Student: The target is a FecR C-terminal domain-containing protein from Fusobacterium: MKRFTLTIFLILNTLIFSSALNRDIDIIDMPLHEVLAVLSKETGKNLICSKEAKDIVIDTYFNKGEDVNSVLQFLAETYDLSLKKENNTTIFIK

The starting binder is an antibody Fv: VH: QVQLVQSGAEVKKPGASVKVSCKASGYTFTSYNMNWVRQAPGQGLEWIGVIKPADGRTWLDQKFKDRVTITVDKSTSTAYMELSSLRSEDTAVYYCARRTDTTTALLYWGQGTLVTVSS VL: EIVLTQSPATLSLSPGERATLSCRASESASFFGDPEMNWFQQKPGQPPKLLIHANSILASGVPSRFSGSGSGTDFTLTISSLEPEDFAVYFCQQKDFYQYTFGGGTKVEIK

Predicted complex (target, then binder):
């Protein structure tokens, strides 16, 4: 299982990332820091959060084809977070 | 104030099905997912699956996915878990459970429903 | 799939003694370095009662004699001085993505 996961990750790292989600993403009661890790892997963006925000429990769903920036804004608005962009990094701040 | 009240004990024969209910009160039913967990006599706890009440989406442990159906009735704030093709090893107390308001930990539990499977 | 292994299976102690319960995860539940362990107490005929969440945070109404610690794959529940009501079974639990995984339990019984 872990070897298949790592192989998939390496393959995804060589793909050209689009401005839209490549698949449906179902988030079931996950801490924000884990959700951002999943989204970072899917989008190629560096997504992190403040220490105060890391354990906020996220439960939501995103459809394939949704605009990535809209997904990040929806997540921030829904969970009362601010977004800060610094170079290639987007930071979710409580 | 959050309460989860489950249906009463059931006695079933092998091969039958059982449907356990869990009525929620004291919170907005669609705002939190409902988990099902079982415990065989003298054994530990075993997670069965979860449902999102708002849209009915479910995720089940692989060992149960062919035999378990989890549903909700939003109008009565009630979750249901149906287990089919019962075997003697399915004899257990079945719980519904909901997380805390702020963490993933399961804080609120139903009183449990004993399902006994015997020939 | 994460497996939680609790030890010992049975801990025989007297009131006033210190109890130390261990929970080991087969792998880290979080690949990002901050896994959360939860602890439950269960008495016969009752559902589990949450004692500790997020490794070390006491649930509401839980006495301060209970404490949790650990990180990575090794976690500990400590009861600093056992009271009569503390003789029960204790379970550890983690959520890995969408799945809840429970340890097999440690029974704390009176010597």
């Amino acid at each position: 299982m872990k070897r298949f996961t790592l192989t998939i990750f390496l393959i995804l790292n060589t793909l050209i990332f689009s401005s839209a989600l490549n698949r449906d993403i179902d988030i079931i009661d996950m801490p924000l820091h884990e959700v951002l890790a999943v989204l970072s892997k899917e989008t190629g963006k560096n997504l992190i959060c403040s220490k105060e925000a890391k354990d906020i429990v996220i439960d939501t769903y995103f459809n394939k084809g949704e605009d990535v920036n809209s997904v990040l804004q929806f997540l921030a608005e829904t969970y009362d977070l601010s977004l800060k962009k610094e170079n290639n990094t987007t930071i979710f701040i409580k | 104030q959050v309460q989860l009240v489950q249906s009463g004990a059931e006695v079933k024969k092998p091969g039958a099905s059982v449907k356990v209910s869990c009525k929620a009160s004291g919170y907005t039913f669609t705002s939190y997912n409902m988990n099902w967990v079982r415990q065989a006599p003298g054994q530990g706890l075993e997670w069965i699956g979860v449902i999102k009440p708002a849209d009915g989406r479910t995720w089940l442990d692989q060992k149960f996915k062919d035999r378990v159906t989890i549903t909700v009735d939003k109008s009565t704030s009630t979750a249901y878990m149906e287990l089919s093709s019962l075997r003697s090893e399915d004899t257990a107390v079945y719980y519904c459970a909901r997380r805390t308001d702020t963490t993933t930990a399961l804080l609120y539990w139903g009183q449990g429903t004993l399902v006994t499977v015997s020939s | 799939e994460i497996v939680l292994t609790q030890s010992p299976a049975t801990l025989s102690l007297s009131p006033g003694e210190r109890a130390t319960l261990s929970c080991r995860a087969s792998e880290s539940a979080s690949f990002f370095g901050d896994p959360e362990m939860n602890w439950f107490q269960q008495k016969p005929g009752q559902p589990p009662k949450l004692l500790i969440h997020a490794n070390s945070i006491l649930a509401s109404g839980v006495p301060s004699r209970f404490s949790g610690s650990g990180s990575g794959t090794d976690f500990t529940l400590t009861i600093s001085s056992l009271e009569p009501e503390d003789f029960a079974v204790y379970f550890c639990q983690q959520k890995d993505f969408y799945q809840y995984t429970f340890g097999g339990g440690t029974k704390v019984e009176i010597k």

Where does it sit?

Tutor: Against strand residues I25 to P31, V57, D59 and Y61, with helical H33, E34, A37, V38, K41 and K54 and loop residue D55 nearby. Binder residues carry HC or LC for heavy or light chain, the others are the target's, and numbering is sequential along each chain. All structures and effects on binding here are computed, not measured.

Student: Is HC N33R predicted to bind worse than the starting design?

Tutor: Yes, far worse. HC N33 in CDR-H1 hydrogen-bonds to D29 and D59, whereas the variant has no reliable pose. Arginine suits acids in charge but is probably too long here.

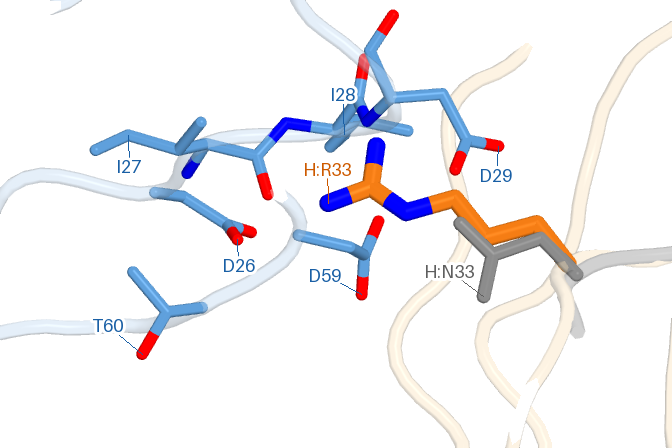
HC N33R overlaid on the earlier pose near D29 and D59, with the old side chain gray, the new one orange and target residues blue. These views use one predicted model apiece and draw its polar contacts as dashes; some don't hold up in repeat predictions, and the text doesn't count them.

Student: Does LC F97L damage predicted binding?

Tutor: No, it holds steady. The CDR-L3 phenylalanine rests on M30, while leucine only grazes I28 and M30. A smaller hydrophobe seems tolerable at this stage, but the starting design stays.

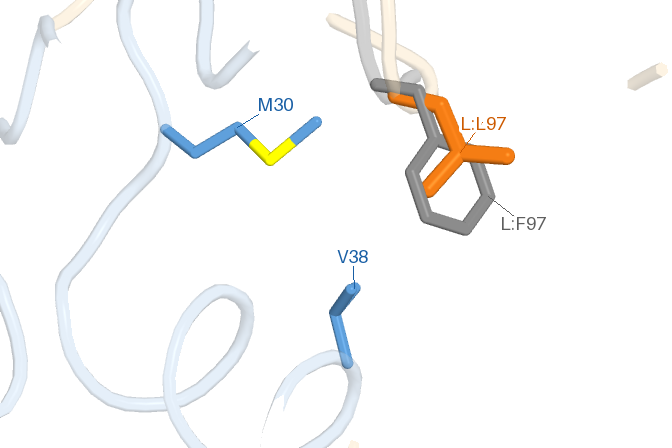
LC F97L with target M30 and V38.

Student: Does HC R99W tend to improve or spoil modelled binding?

Tutor: It spoils it badly, leaving no trustworthy pose. HC R99 in CDR-H3 lies against D29 and V57 and forms a salt bridge with D29, which a bulky, uncharged ring cannot replace.

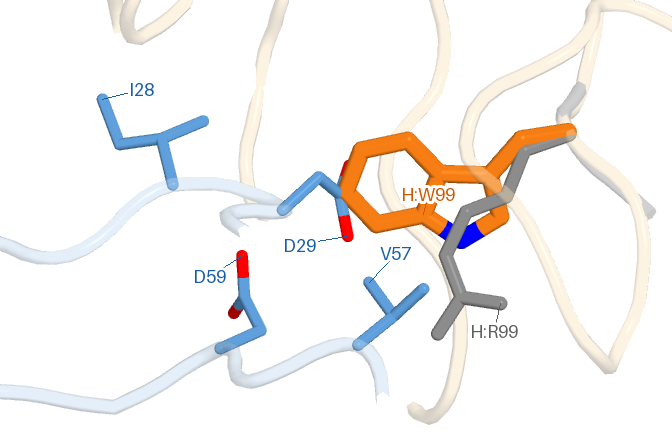
HC R99W overlaid on the earlier pose near D29 and V57.

Student: Which way does LC F32R move predicted binding?

Tutor: Upward, making this the best design so far. The CDR-L1 phenylalanine leans on A37, and arginine merely brushes H33, so the contacts don't explain the gain.

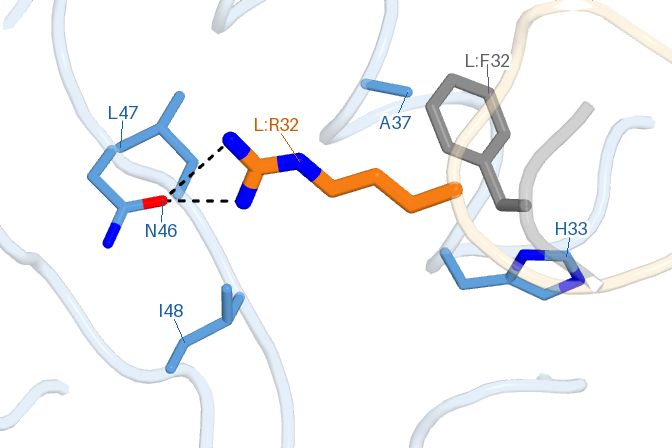
LC F32R with target H33 and A37.

Student: Is LC K95L expected to improve binding?

Tutor: No, it makes it far worse. LC K95 in CDR-L3 lies against D29 and hydrogen-bonds to the backbone of I28 and D29. Leucine's side chain cannot donate those bonds, which may be why no convincing pose emerges.

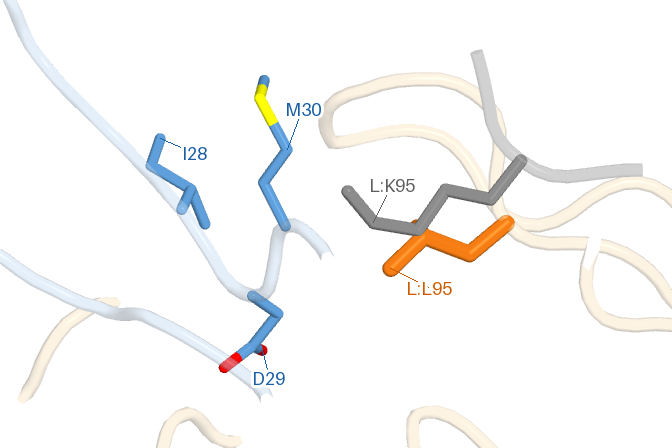
LC K95L with target I28, D29 and M30.

Student: Is HC T104V/LC E36D predicted to bind worse than the best design so far?

Tutor: No, better, and both mutations carry forward. In CDR-H3, valine keeps threonine's packing on P31 and V57 and adds D29 and M30, with a methyl replacing the hydroxyl. In CDR-L1, the glutamate sits near the like-charged D55. The shorter aspartate remains near acids, but hydrogen-bonds to H33 and makes a backbone hydrogen bond with E34.

Elsewhere, packing appears on Y61, K41 and V38, while HC K52 loses its bonds to D26, I27 and T60. Neither mutation can be credited alone.

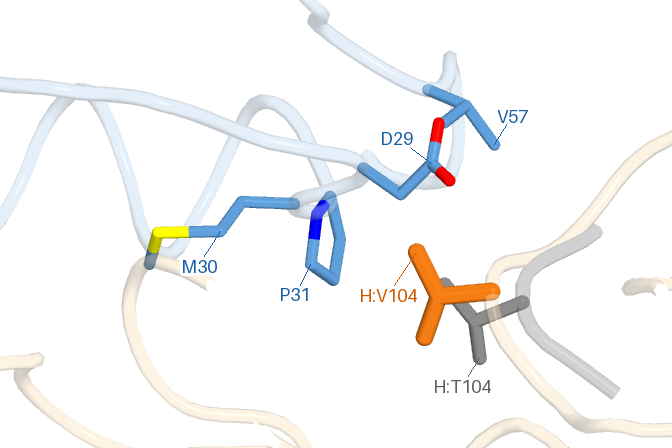
HC T104V with target D29, M30, P31 and V57.

Student: Does LC I57R harm modelled binding?

Tutor: No, binding improves, and the mutation is kept. The CDR-L2 isoleucine hardly reaches D55. The longer, positive arginine forms a salt bridge with it, the likely source of the gain.

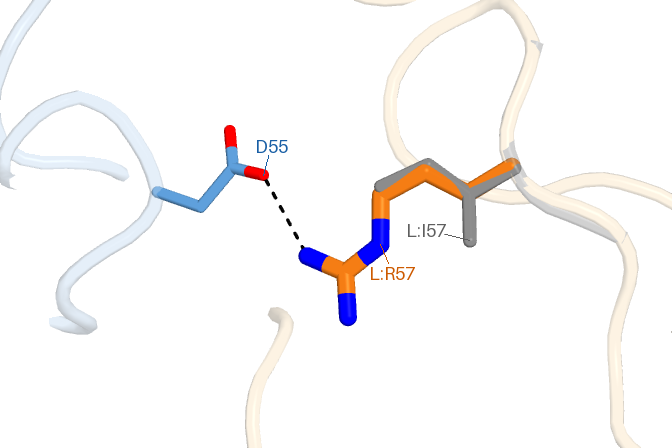
LC I57R beside target D55, with the old binder overlaid on the new pose.

Student: Would HC R57G help or hurt predicted binding?

Tutor: It seems to do neither. This CDR-H2 arginine pairs with D26 and packs against Y61, and glycine makes no lasting contact. Those interactions appear dispensable, though the arginine stays.

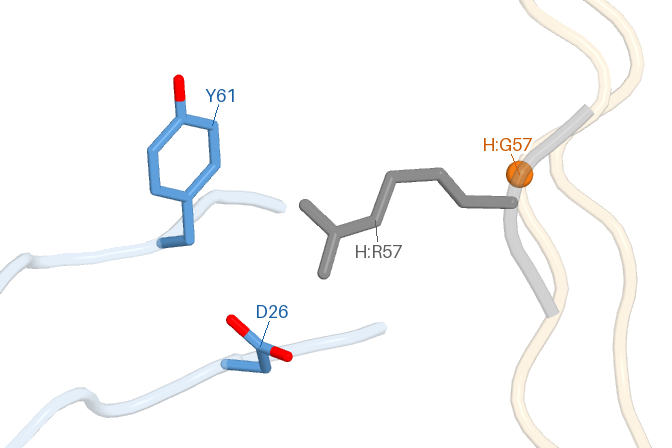
HC R57G with target D26 and Y61.

Student: In which direction does LC K95R take expected binding?

Tutor: Sharply downward. Arginine still bonds to the backbone of I28 and D29, but loses lysine's packing on D29. LC F97 also loses a backbone hydrogen bond it now makes with I28. Taken with the leucine result, this suggests lysine's size matters as well as its charge.

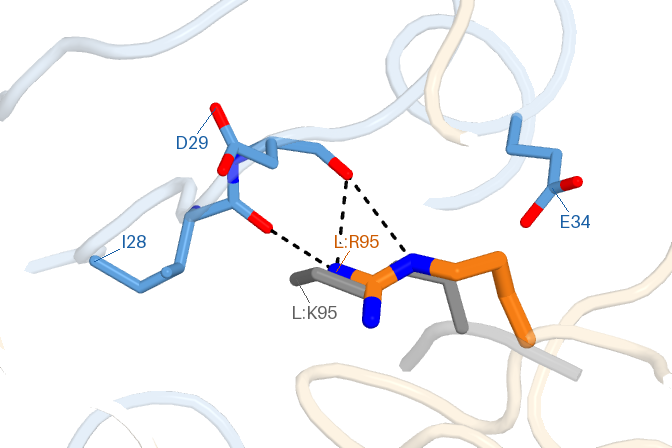
LC K95R with target I28, D29 and E34.

Student: Does LC D36N improve predicted binding?

Tutor: No, it worsens it. Asparagine keeps the backbone bond to E34 and gains a hydrogen bond to D55, but loses aspartate's bond to H33. Removing a negative charge near two acids sounds helpful, yet the H33 bond may matter more.

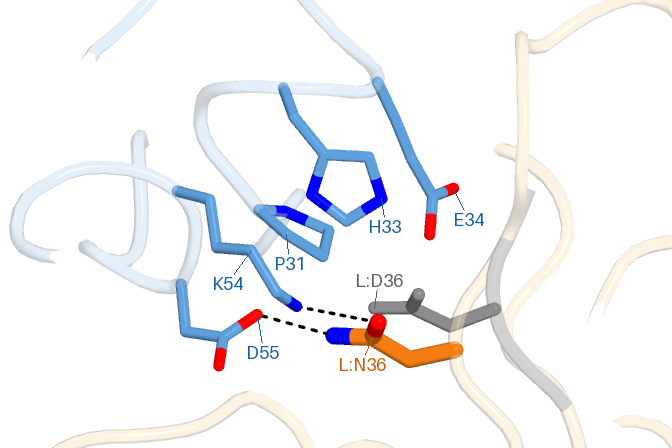
LC D36N with target H33, E34 and D55.

Student: Is LC D36Q modelled as a weaker binder than the best design so far?

Tutor: Yes, weaker. Glutamine rests on P31 and makes neither of aspartate's bonds to H33 and E34, and LC R57 loses its salt bridge with D55. The longer amide seems a poor fit.

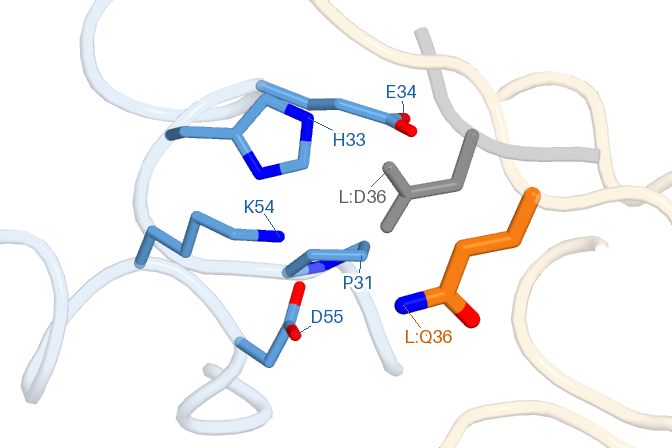
LC D36Q with target P31, H33 and E34.

Student: Does LC R32Y/D36E damage expected binding?

Tutor: It does, severely. By now LC R32 packs against M30 and forms a salt bridge with E34, whereas tyrosine lies on H33 and A37. The restored glutamate trades aspartate's bonds for no stable contact, and HC V104 loses its packing on D29 and M30. Either mutation could be responsible.

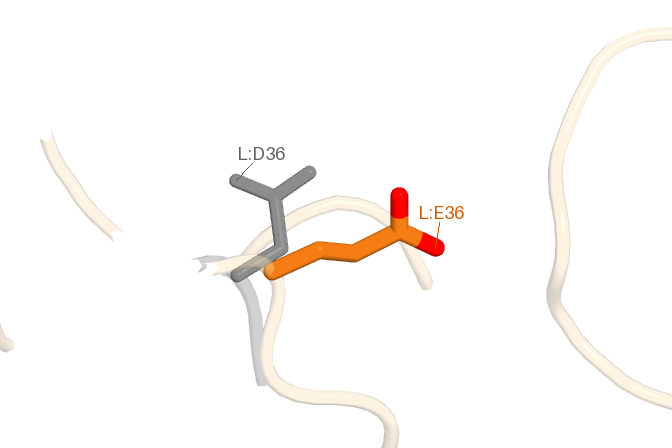
LC D36E with the old binder overlaid on the new pose and no target residue near enough to draw.

Student: Does LC F97K tend to improve or spoil predicted binding?

Tutor: It spoils it greatly. The phenylalanine now covers I25, M30 and V38 and pairs backbones with I28. Lysine just skims I28 and M30, and the pose shifts. Since leucine is tolerated in the starting design, the likely problem is charge on a hydrophobic patch.

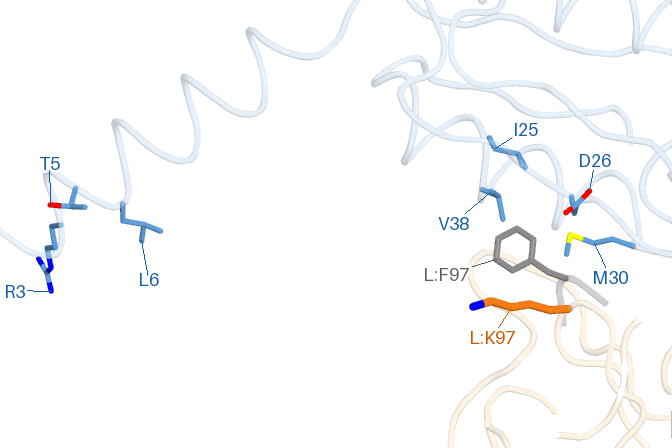
LC F97K with target I25, M30 and V38.

Student: For LC D36S, which way does modelled binding go?

Tutor: Downward. Serine only grazes H33, E34 and D55, apparently too short to reproduce aspartate's bonds. Like both amides, it lacks the hydrogen bond to H33.

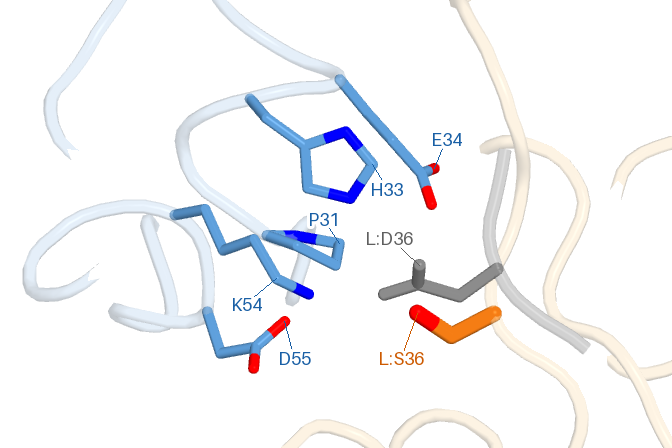
LC D36S with target H33, E34 and D55.

Student: Is HC K52D/LC R32Y predicted to improve binding?

Tutor: No, it is far worse. HC K52 in CDR-H2 forms a salt bridge with D59 and packs on Y61, while aspartate sets like charges together at D59. The tyrosine bonds to the D26 backbone and contacts I27, M30 and V38, but gives up arginine's salt bridge with E34. Both lost charge pairs could contribute.

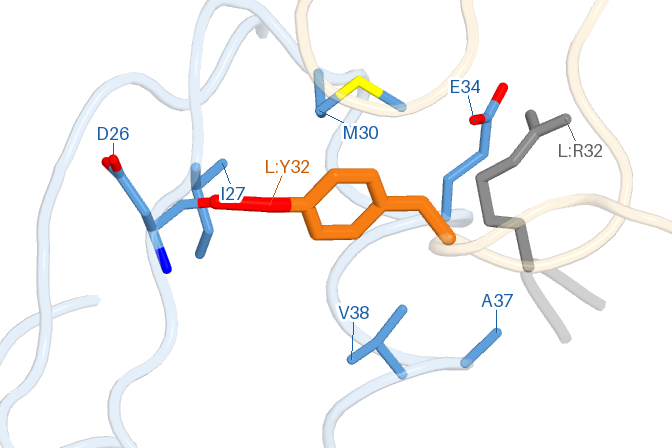
LC R32Y with target D26, I27, M30, E34 and V38.

Student: Is LC A54K expected to bind worse than the best design so far?

Tutor: Yes, worse. The CDR-L2 alanine scarcely touches target K54 and D55, and lysine gains a salt bridge with D55. But the pose shifts: HC K52 regains its earlier bonds, while HC V104 and LC R32 lose packing on M30. The new charge pair may cost more in fit than it returns.

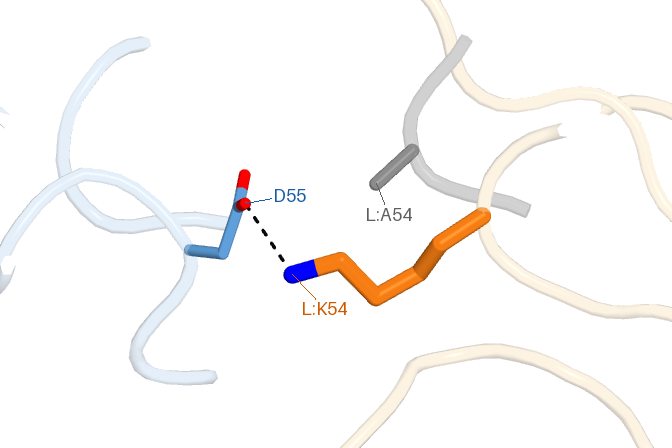
LC A54K with target D55.

Student: Does LC D96I hurt predicted binding?

Tutor: It does. This CDR-L3 aspartate has only glancing contact with D29 and M30, and isoleucine has no persistent contact. The effect may be indirect, since LC R32 loses both M30 and E34 as partners.

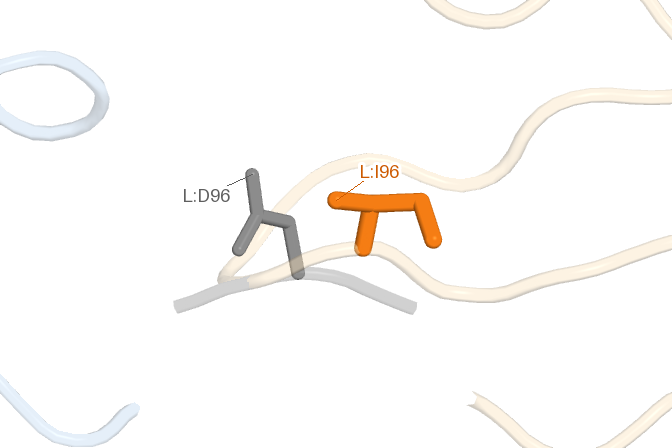
LC D96I, with no target residue near enough to draw.

Student: Would HC K52A improve or spoil modelled binding?

Tutor: It spoils it badly. Alanine loses the D59 salt bridge and Y61 packing, and LC F97 loses its backbone bond to I28. Removing this lysine is costly even without introducing repulsion.

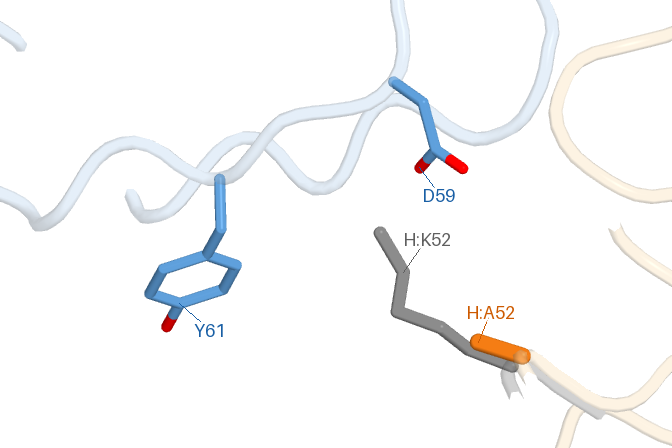
HC K52A with target D59 and Y61.

Student: Which candidate is best overall?

Tutor: The one with HC T104V and LC F32R/E36D/I57R, predicted to bind far better than the start, with a confidently modelled interface: VH: QVQLVQSGAEVKKPGASVKVSCKASGYTFTSYNMNWVRQAPGQGLEWIGVIKPADGRTWLDQKFKDRVTITVDKSTSTAYMELSSLRSEDTAVYYCARRTDTTVALLYWGQGTLVTVSS VL: EIVLTQSPATLSLSPGERATLSCRASESASFRGDPDMNWFQQKPGQPPKLLIHANSRLASGVPSRFSGSGSGTDFTLTISSLEPEDFAVYFCQQKDFYQYTFGGGTKVEIK

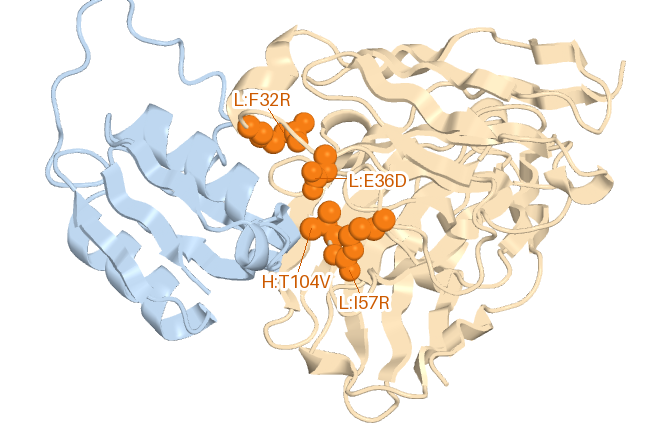
The final complex, with the target pale blue, the binder pale orange and side chains that differ from the start as orange spheres.

Student: What does this target want from a binder?

Tutor: The predictions favor precisely sized polar partners for its acidic strands: HC N33 at D29 and D59, HC R99 at D29, HC K52 at D59, and lysine specifically at LC 95 for the I28 and D29 backbone. Beside these, they favor arginines at LC 32 and LC 57, facing E34 and D55, and aspartate at LC 36 for H33. LC 97 needs a hydrophobic side chain over M30. HC V104 sits well on P31 and V57, though it is never tested alone, and HC R57 seems optional.

The predictions argue against extra bulk at HC 33, losing the central positive charges, putting lysine on the hydrophobic patch, and replacing LC D96 with a hydrophobe. A new salt bridge, as at LC 54, may not pay if it disturbs the surrounding fit.